Researcher: The target is a DUF7352 domain-containing protein from Acinetobacter, with the sequence: MKVVHKFPVTQAWEQTFEVSEGAQVLDIELSDGQPCVWMLIDLNAPKVPLTIFATHTGQLLQHEHGIYIKTLHVFNNLGQNIVTHFFRKP

The starting minibinder is: MLTLEEIRDLLVNLIIKFMKDKDSTREEFEKAILEFLEKYANDKSLSEKTRKKVQYLKENFEHGIKLYPDDFSELQNTFLNIAMFVQ

Folding the sequences together gives this model.
Amino acid sequence: MKVVHKFPVTQAWEQTFEVSEGAQVLDIELSDGQPCVWMLIDLNAPKVPLTIFATHTGQLLQHEHGIYIKTLHVFNNLGQNIVTHFFRKP
Amino acid sequence: MLTLEEIRDLLVNLIIKFMKDKDSTREEFEKAILEFLEKYANDKSLSEKTRKKVQYLKENFEHGIKLYPDDFSELQNTFLNIAMFVQ
Repeated sequence: MKVVHKFPVTQAWEQTFEVSEGAQVLDIELSDGQPCVWMLIDLNAPKVPLTIFATHTGQLLQHEHGIYIKTLHVFNNLGQNIVTHFFRKP
Repeated sequence: MLTLEEIRDLLVNLIIKFMKDKDSTREEFEKAILEFLEKYANDKSLSEKTRKKVQYLKENFEHGIKLYPDDFSELQNTFLNIAMFVQ
């Protein structure tokens, strides 16, 4: 049985989620101003770590970038447009 | 001993100070940021992990200088975005 789960995500360079083995990252988008990731989850599969990398425009990558997911533009409290590129660790 | 978070906050504040200062030049900005990063990258009172992260920030800034040779605003904006999220 599969379901789509929404998880909050930040612009931290590396974030790890405990999700079902074989989970599919569907999208990253703003939900009520909060960046979130949607994943297709198999409720019967065991949980394993899934890592999302965030990198910013012009930032040197410290690792293999993985599979591109999405680029978000998020305005901070200073009015700066924070542009973040999200990748999934293979 | 300063933490990486405290150094990040000092760096972010320094960048923002220059972004608000209409009279500051790109040369002054580059000098101030590079001096800040060099100071903490070589600060033996900091953990090795922290010094390595500051060195990584310095490398990113040096790359940013080359990437945006004619766009001061873009140099400032892109480096601020990187610095704000260092971990």

Modeller: All the structures and binding outcomes here come from computation, and none is measured.

Researcher: Hypothetically, would Phe85Trp/Gln87Asn make this binder worse at binding the target or better?

Modeller: Better, by prediction. In binder helix 4, Trp85 keeps phenylalanine's contacts with the target's Gln11, His56 and Trp13 backbone, leaves target Ile82, and reaches Thr10 and Ala12. At the binder's tip, Asn87 gives up packing against Ala12 and Trp13 but hydrogen-bonds to the backbone of Glu14 as well as Trp13. The broader ring, the new bond or both may help. This becomes the parent.

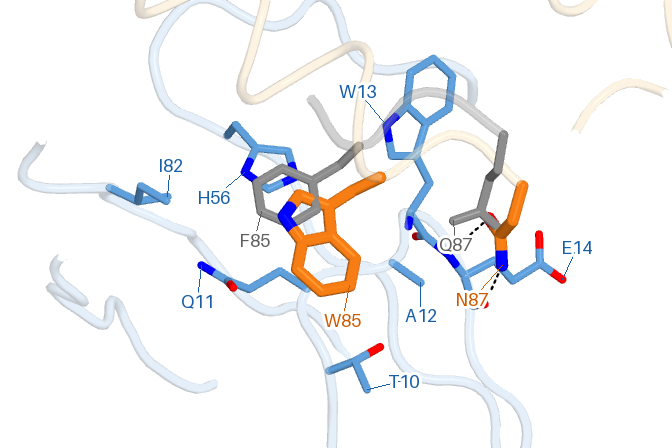
Phe85Trp/Gln87Asn beside target Gln11, Trp13, Glu14 and His56, with old side chains gray, new ones orange and target residues blue. Here and below, any dashes link polar atoms that lie close in one sampled model; some don't hold up in repeat predictions, and the text doesn't count them.

Researcher: Would you keep the Leu57Phe/Leu67Met variant or drop it?

Modeller: Drop it; predicted binding suffers. Both positions are in binder helix 3. Phe57 rests against the target's Trp13, as leucine does, and Met67 meets target Gly58 more fully than Leu67. These contacts don't explain the decline.

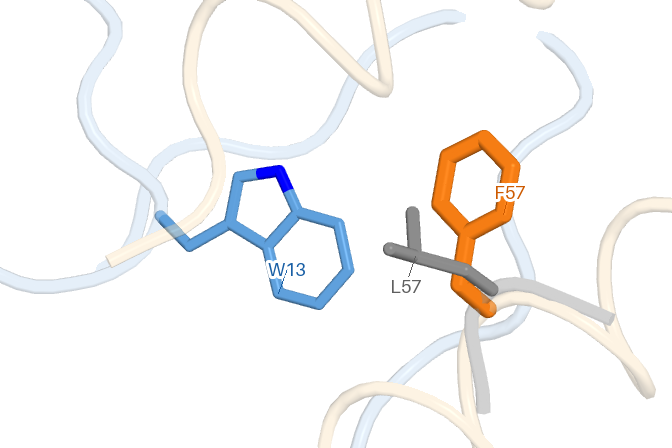
Leu57Phe beside target Trp13.

Researcher: Tell me whether Trp85Leu affects how the binder binds the target.

Modeller: It seems to: modelled binding weakens. Leucine keeps the backbone hydrogen bond to the target's Trp13, still touches Gln11 and His56, and picks up target Ile82, but it loses Thr10 and Ala12. That suggests this patch needs the reach of tryptophan's wide, flat ring.

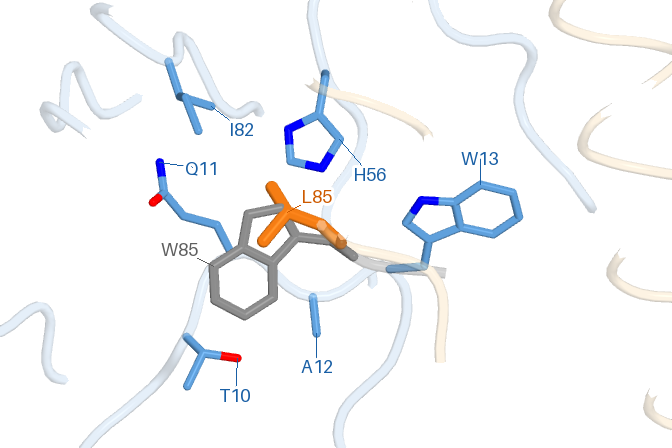
Trp85Leu with target Thr10, Gln11, Ala12, Trp13, His56 and Ile82.

Researcher: Does Asn60Arg reduce the binder's expected affinity for the target?

Modeller: Yes, sharply, and the complex is no longer reliably predicted. In the parent, Asn60 on helix 3 lies against the target's Gln59 and Leu60 and hydrogen-bonds to that leucine's backbone. A long, charged arginine probably cannot reproduce such a close-range bond.

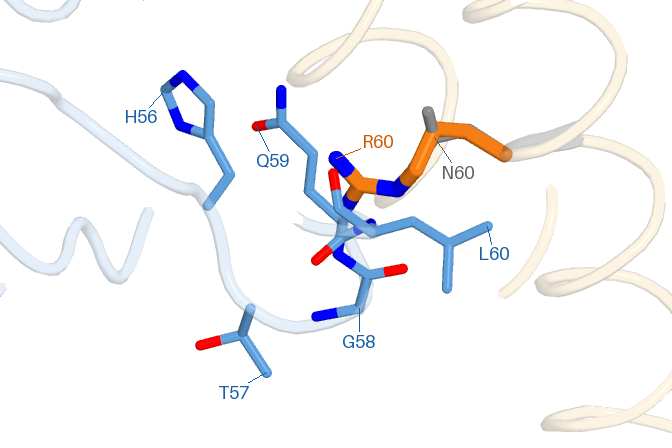
Asn60Arg overlaid on the earlier design's pose, near target Gly58, Gln59 and Leu60.

Researcher: What happens to affinity for the target when Tyr56Trp/Leu67Lys is introduced into the binder?

Modeller: Predicted affinity falls steeply. Tyr56, on helix 3, nestles against the target's Trp13, Leu60, Leu61 and Gln62, bonding to the backbone of Leu60 and Gln62. Tryptophan, which has no hydroxyl, touches Trp13, Gln59 and Gln62 without those hydrogen bonds. Lys67 only grazes target Gly58, like leucine before it. I suspect the lost bonds, though the edits aren't separated.

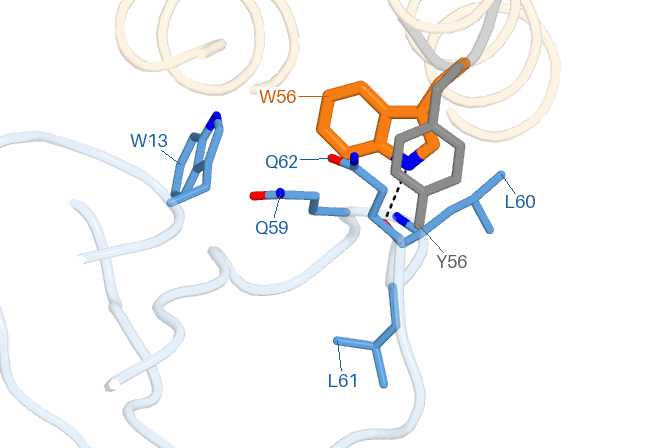
Tyr56Trp with target Trp13, Gln59, Leu60, Leu61 and Gln62.

Researcher: Would Leu80Met make the binding worse or better?

Modeller: Neither, as far as the predictions show. Binder Leu80, in helix 4, just brushes the target's Leu78 and Gln80, and methionine brushes only Gln80. A similar hydrophobic side chain at the fringe probably changes little. The parent keeps leucine.

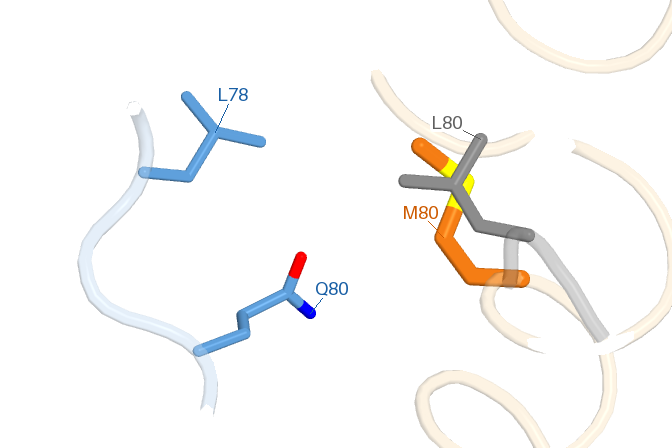
Leu80Met near target Leu78 and Gln80.

Researcher: Would you keep or drop Leu57Val/Ile82Lys?

Modeller: Drop it; predicted binding suffers badly, and the binder's placement becomes uncertain. In the parent, binder Leu57 and Ile82 both press against the target's Trp13, and the isoleucine also meets Gln59. Valine shortens one hydrophobic side chain and lysine puts a charge on the other, so either could spoil the fit around Trp13.

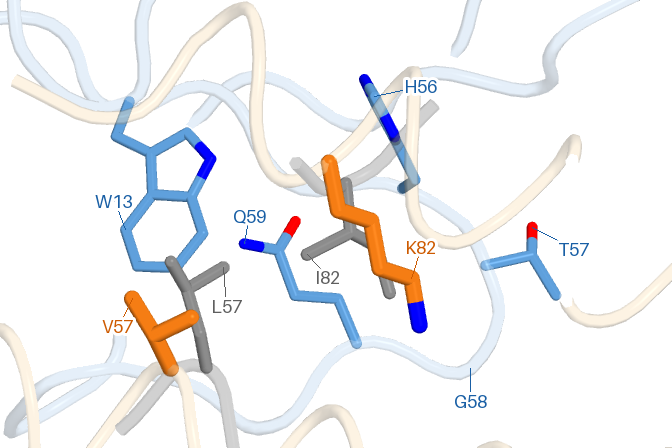
Leu57Val/Ile82Lys with target Trp13, His56, Gly58 and Gln59.

Researcher: Tell me whether Lys53Phe/Val86Leu affects binding.

Modeller: It seems to: modelled binding weakens greatly, with no dependable arrangement of the complex. The parent's Lys53, in helix 3, hydrogen-bonds to target Gln62, which a phenylalanine side chain cannot do. Val86, in the loop after helix 4, touches target Trp13, where leucine may be too bulky. Either edit could be responsible.

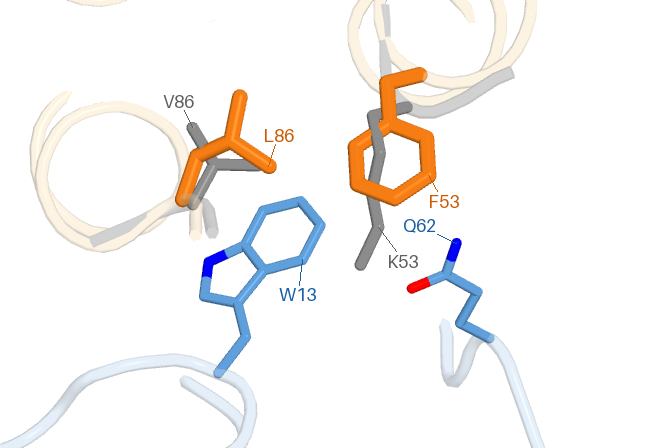
Lys53Phe/Val86Leu beside target Trp13 and Gln62.

Researcher: Does Ile82Leu/Asn87Gln reduce the binder's affinity?

Modeller: Yes, predicted affinity drops a long way, and it is unclear where the binder would sit. Leucine moves the branch point of a side chain that fits against the target's Trp13 and Gln59. Glutamine lengthens one that bonds to the target backbone at Trp13 and Glu14. Both edits preserve the chemistry, so geometry may be what matters.

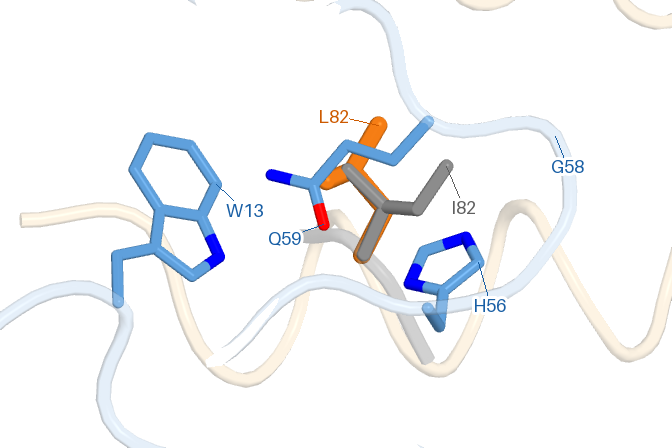
Ile82Leu with target Trp13, His56, Gly58 and Gln59.

Researcher: What happens to affinity when Val86Ala is introduced?

Modeller: Computed affinity rises. Alanine still touches the target's Trp13, and elsewhere binder Tyr56 regains a hydrogen bond to target Gln59 that the starting design has. A lone methyl group may let the binder settle more comfortably around the tryptophan. This is the new parent, carrying Trp85, Ala86 and Asn87.

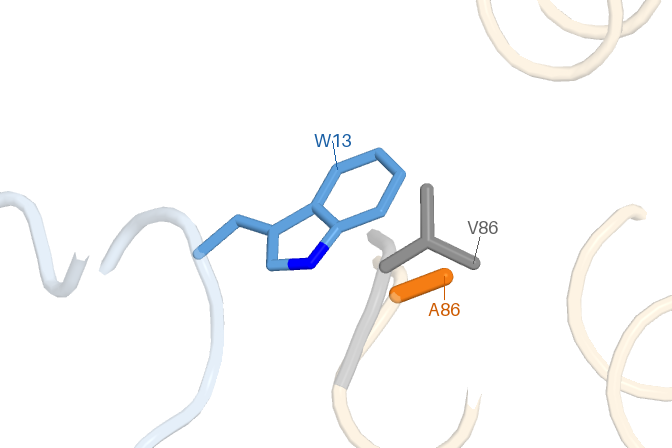
Val86Ala beside target Trp13.

Researcher: Hypothetically, would Ala86Lys make this binder worse or better?

Modeller: Much worse, by prediction, and no trustworthy bound structure emerges. Alanine sits directly against the target's Trp13. Lysine can lie along an aromatic ring when there is space, but here its long, charged side chain probably has too little.

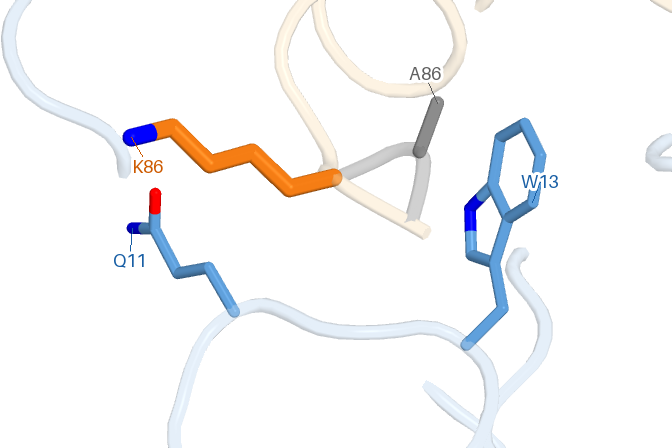
Ala86Lys near target Gln11 and Trp13.

Researcher: Would you keep the Asn60Thr variant or drop it?

Modeller: Drop it; expected binding suffers. Threonine still touches the target's Gln59, which binder Tyr56 now leans on too, but it loses both the packing and the backbone hydrogen bond with target Leu60. Although polar, it seems too short to replace asparagine's amide.

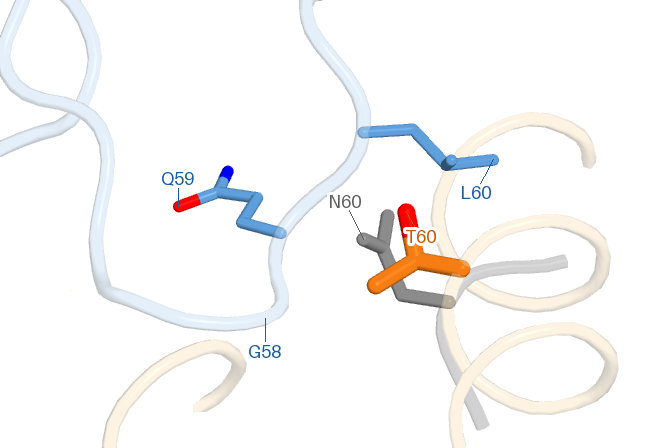
Asn60Thr with target Gly58, Gln59 and Leu60.

Researcher: Tell me whether Glu59Gln/Ala86Glu affects how the binder binds.

Modeller: It seems to: predicted binding weakens severely, and the docking becomes unreliable. Binder Glu59, in helix 3, hardly reaches target Leu60, whereas Ala86 lies against target Trp13. A larger, negatively charged side chain beside that ring is the likelier cause, though Gln59 in the binder may contribute.

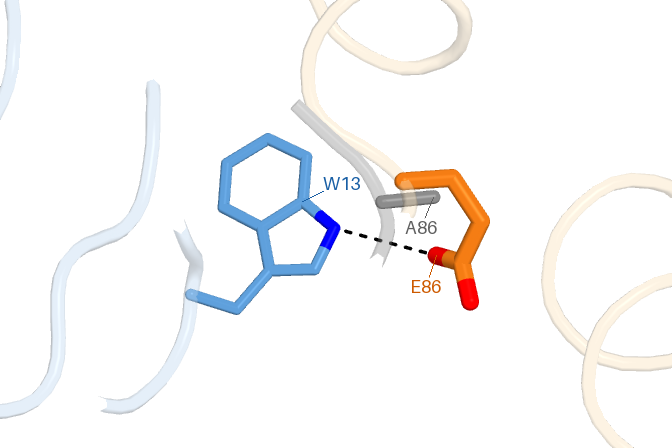
Ala86Glu beside target Trp13.

Researcher: Does Ile82Leu/Trp85Phe reduce the binder's affinity for the target?

Modeller: Yes, it reduces the modelled affinity. Leu82 keeps its backbone bond to the target's Trp13 and touches both that residue and Gln59. Phe85 holds on to target Gln11 and His56 but loses Thr10 and Ala12, just as Leu85 does. Binder Tyr56 also loses its bond to Gln59, and Asn60 its packing there. The smaller ring is a plausible cause, but leucine may share the blame.

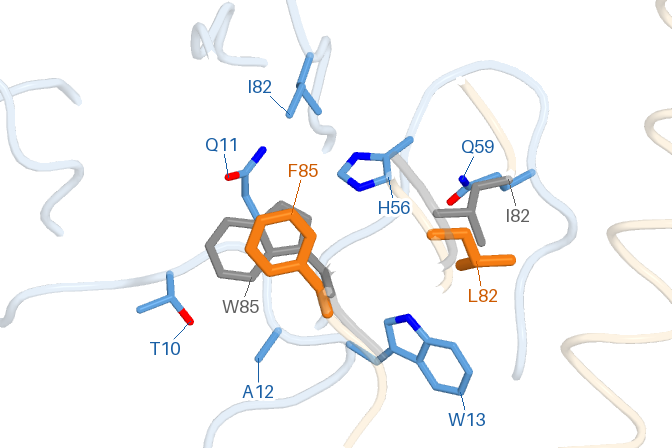
Ile82Leu/Trp85Phe with target Thr10, Gln11, Ala12, Trp13, His56 and Gln59.

Researcher: What happens to affinity when Thr78His/Asn81Leu is introduced into the binder?

Modeller: Predicted affinity rises. Both are in helix 4. His78 lies against target Gly58, which threonine only skims. Leu81 keeps asparagine's contact with target Ile82 and adds His56, plausibly because a nonpolar side chain suits these strand residues. Binder Trp85 trades target Thr10 for Ala54 and Thr84, and Asn87 gains Ala12, while Asn60 leaves target Gln59 and Asn77 loses a bond to target Gln80. Neither edit can take sole credit, and both pass into the new parent.

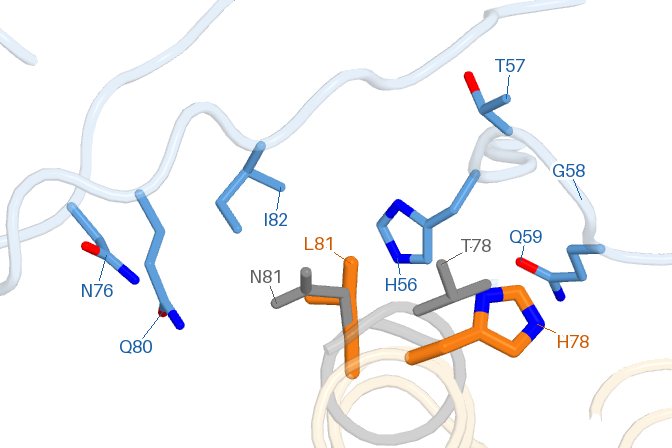
Thr78His/Asn81Leu with target His56, Thr57, Gly58, Gln80 and Ile82.

Researcher: Would Leu57Val/Ala86Ile make it a worse binder or a better one?

Modeller: Far worse, in the predictions. Both positions touch the target's Trp13 before and after, so the contacts alone don't explain it. Isoleucine may restore the crowding that alanine seems to relieve, or valine may cover the ring less well than leucine.

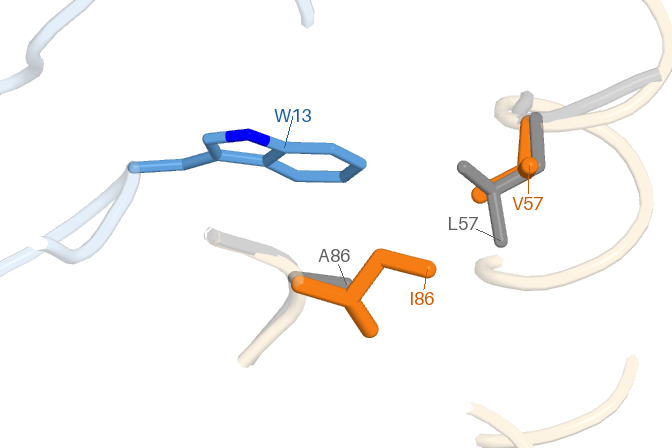
Leu57Val/Ala86Ile beside target Trp13.

Researcher: Would you keep or drop Asn60Tyr?

Modeller: Drop it; computed binding suffers heavily. Tyrosine touches the target's Gln59 and Leu60 but lacks asparagine's hydrogen bond to the Leu60 backbone. Over on helix 4, binder Trp85 slips off target Ala54, His56 and Thr84 and returns to Thr10. The bulky ring seems to cost the local bond and disturb the wider fit.

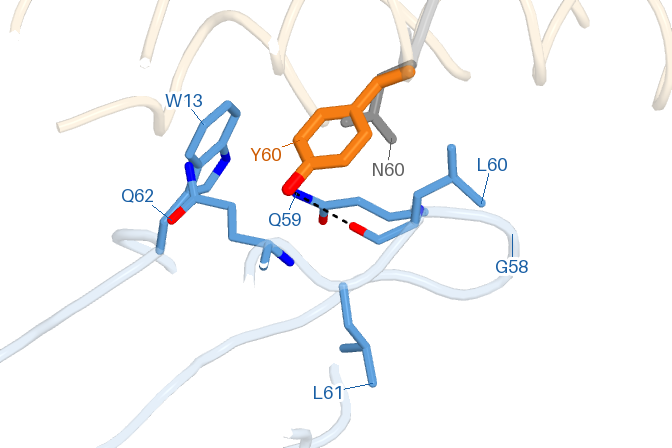
Asn60Tyr with target Trp13, Gly58, Gln59, Leu60 and Gln62.

Researcher: Tell me whether Lys53Leu affects binding.

Modeller: It seems to: predicted binding weakens greatly. In this parent, Lys53 lies along the target's Trp13 and forms a salt bridge with Glu14. Leucine keeps the Trp13 contact but has no charge to offer, which points to the value of lysine's amino group.

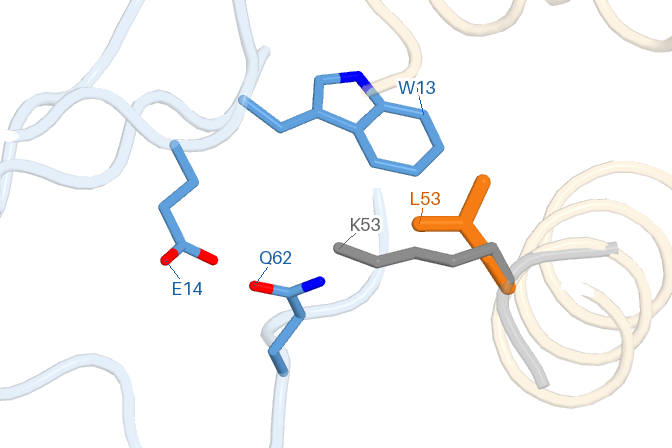
Lys53Leu with target Trp13, Glu14 and Gln62.

Researcher: Does Leu81Phe/Ala86Leu reduce the binder's affinity?

Modeller: Yes, the expected reduction is large. Phe81 stays on target Ile82 but loses His56. Leu86 still touches target Trp13, while binder Lys53 no longer does. Extra bulk at 86 again accompanies a loss, though phenylalanine could also fit poorly.

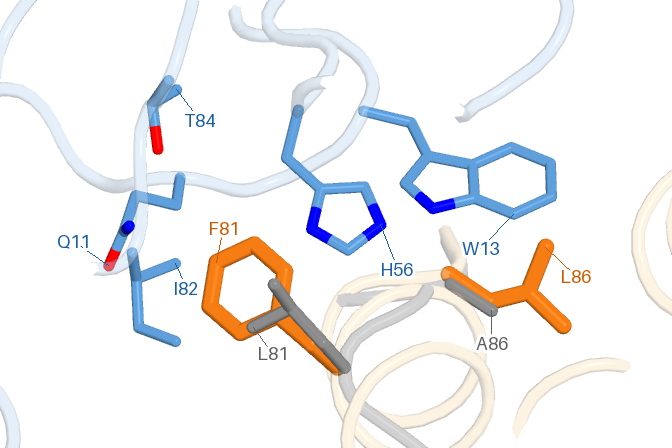
Leu81Phe/Ala86Leu with target Gln11, Trp13, His56, Ile82 and Thr84.

Researcher: Which design is best overall?

Modeller: The one carrying Thr78His/Asn81Leu/Phe85Trp/Val86Ala/Gln87Asn. It is predicted to bind far better than the start, with a confidently modelled interface. Its sequence is: MLTLEEIRDLLVNLIIKFMKDKDSTREEFEKAILEFLEKYANDKSLSEKTRKKVQYLKENFEHGIKLYPDDFSELQNHFLLIAMWAN

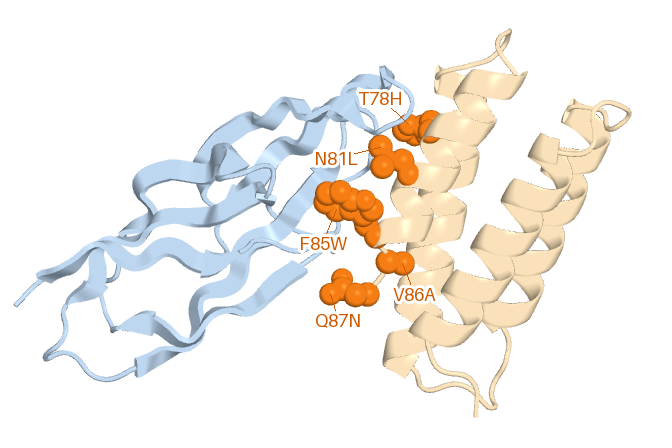
The final complex, with the target pale blue, the binder pale orange and side chains that differ from the start as orange spheres.

Researcher: What does this target want from a binder?

Modeller: The predictions favor a close fit around the target's Trp13, supplied by binder Lys53, Tyr56, Leu57, Ile82 and Ala86. Position 86 does best small: alanine beats valine, and every variant with something larger than valine there fares much worse, although most carry another edit too.

On helix 3, they favor polar groups of the right reach: Lys53 pairing with target Glu14, Tyr56 bonding to target Gln59 and the Leu60 backbone, and Asn60 bonding to that same backbone. On helix 4, they favor a broad tryptophan at 85, spanning the target's Gln11, Ala12, Ala54, His56 and Thr84. Leu81 against target His56 and Ile82 and His78 over target Gly58 are supported as a pair. Asn87, which arrives with Trp85, bonds to the target backbone at Trp13 and Glu14. The peripheral position 80 accepts leucine or methionine.

The edits to avoid, by these predictions, are bulk or charge at 86, a smaller side chain at 85, a nonpolar one at 53, and replacements for Asn60 that forfeit its hydrogen bond. Edits at 56, 57 and 82 appear only in pairs, but all those variants lose ground, so even conservative swaps around target Trp13 deserve caution.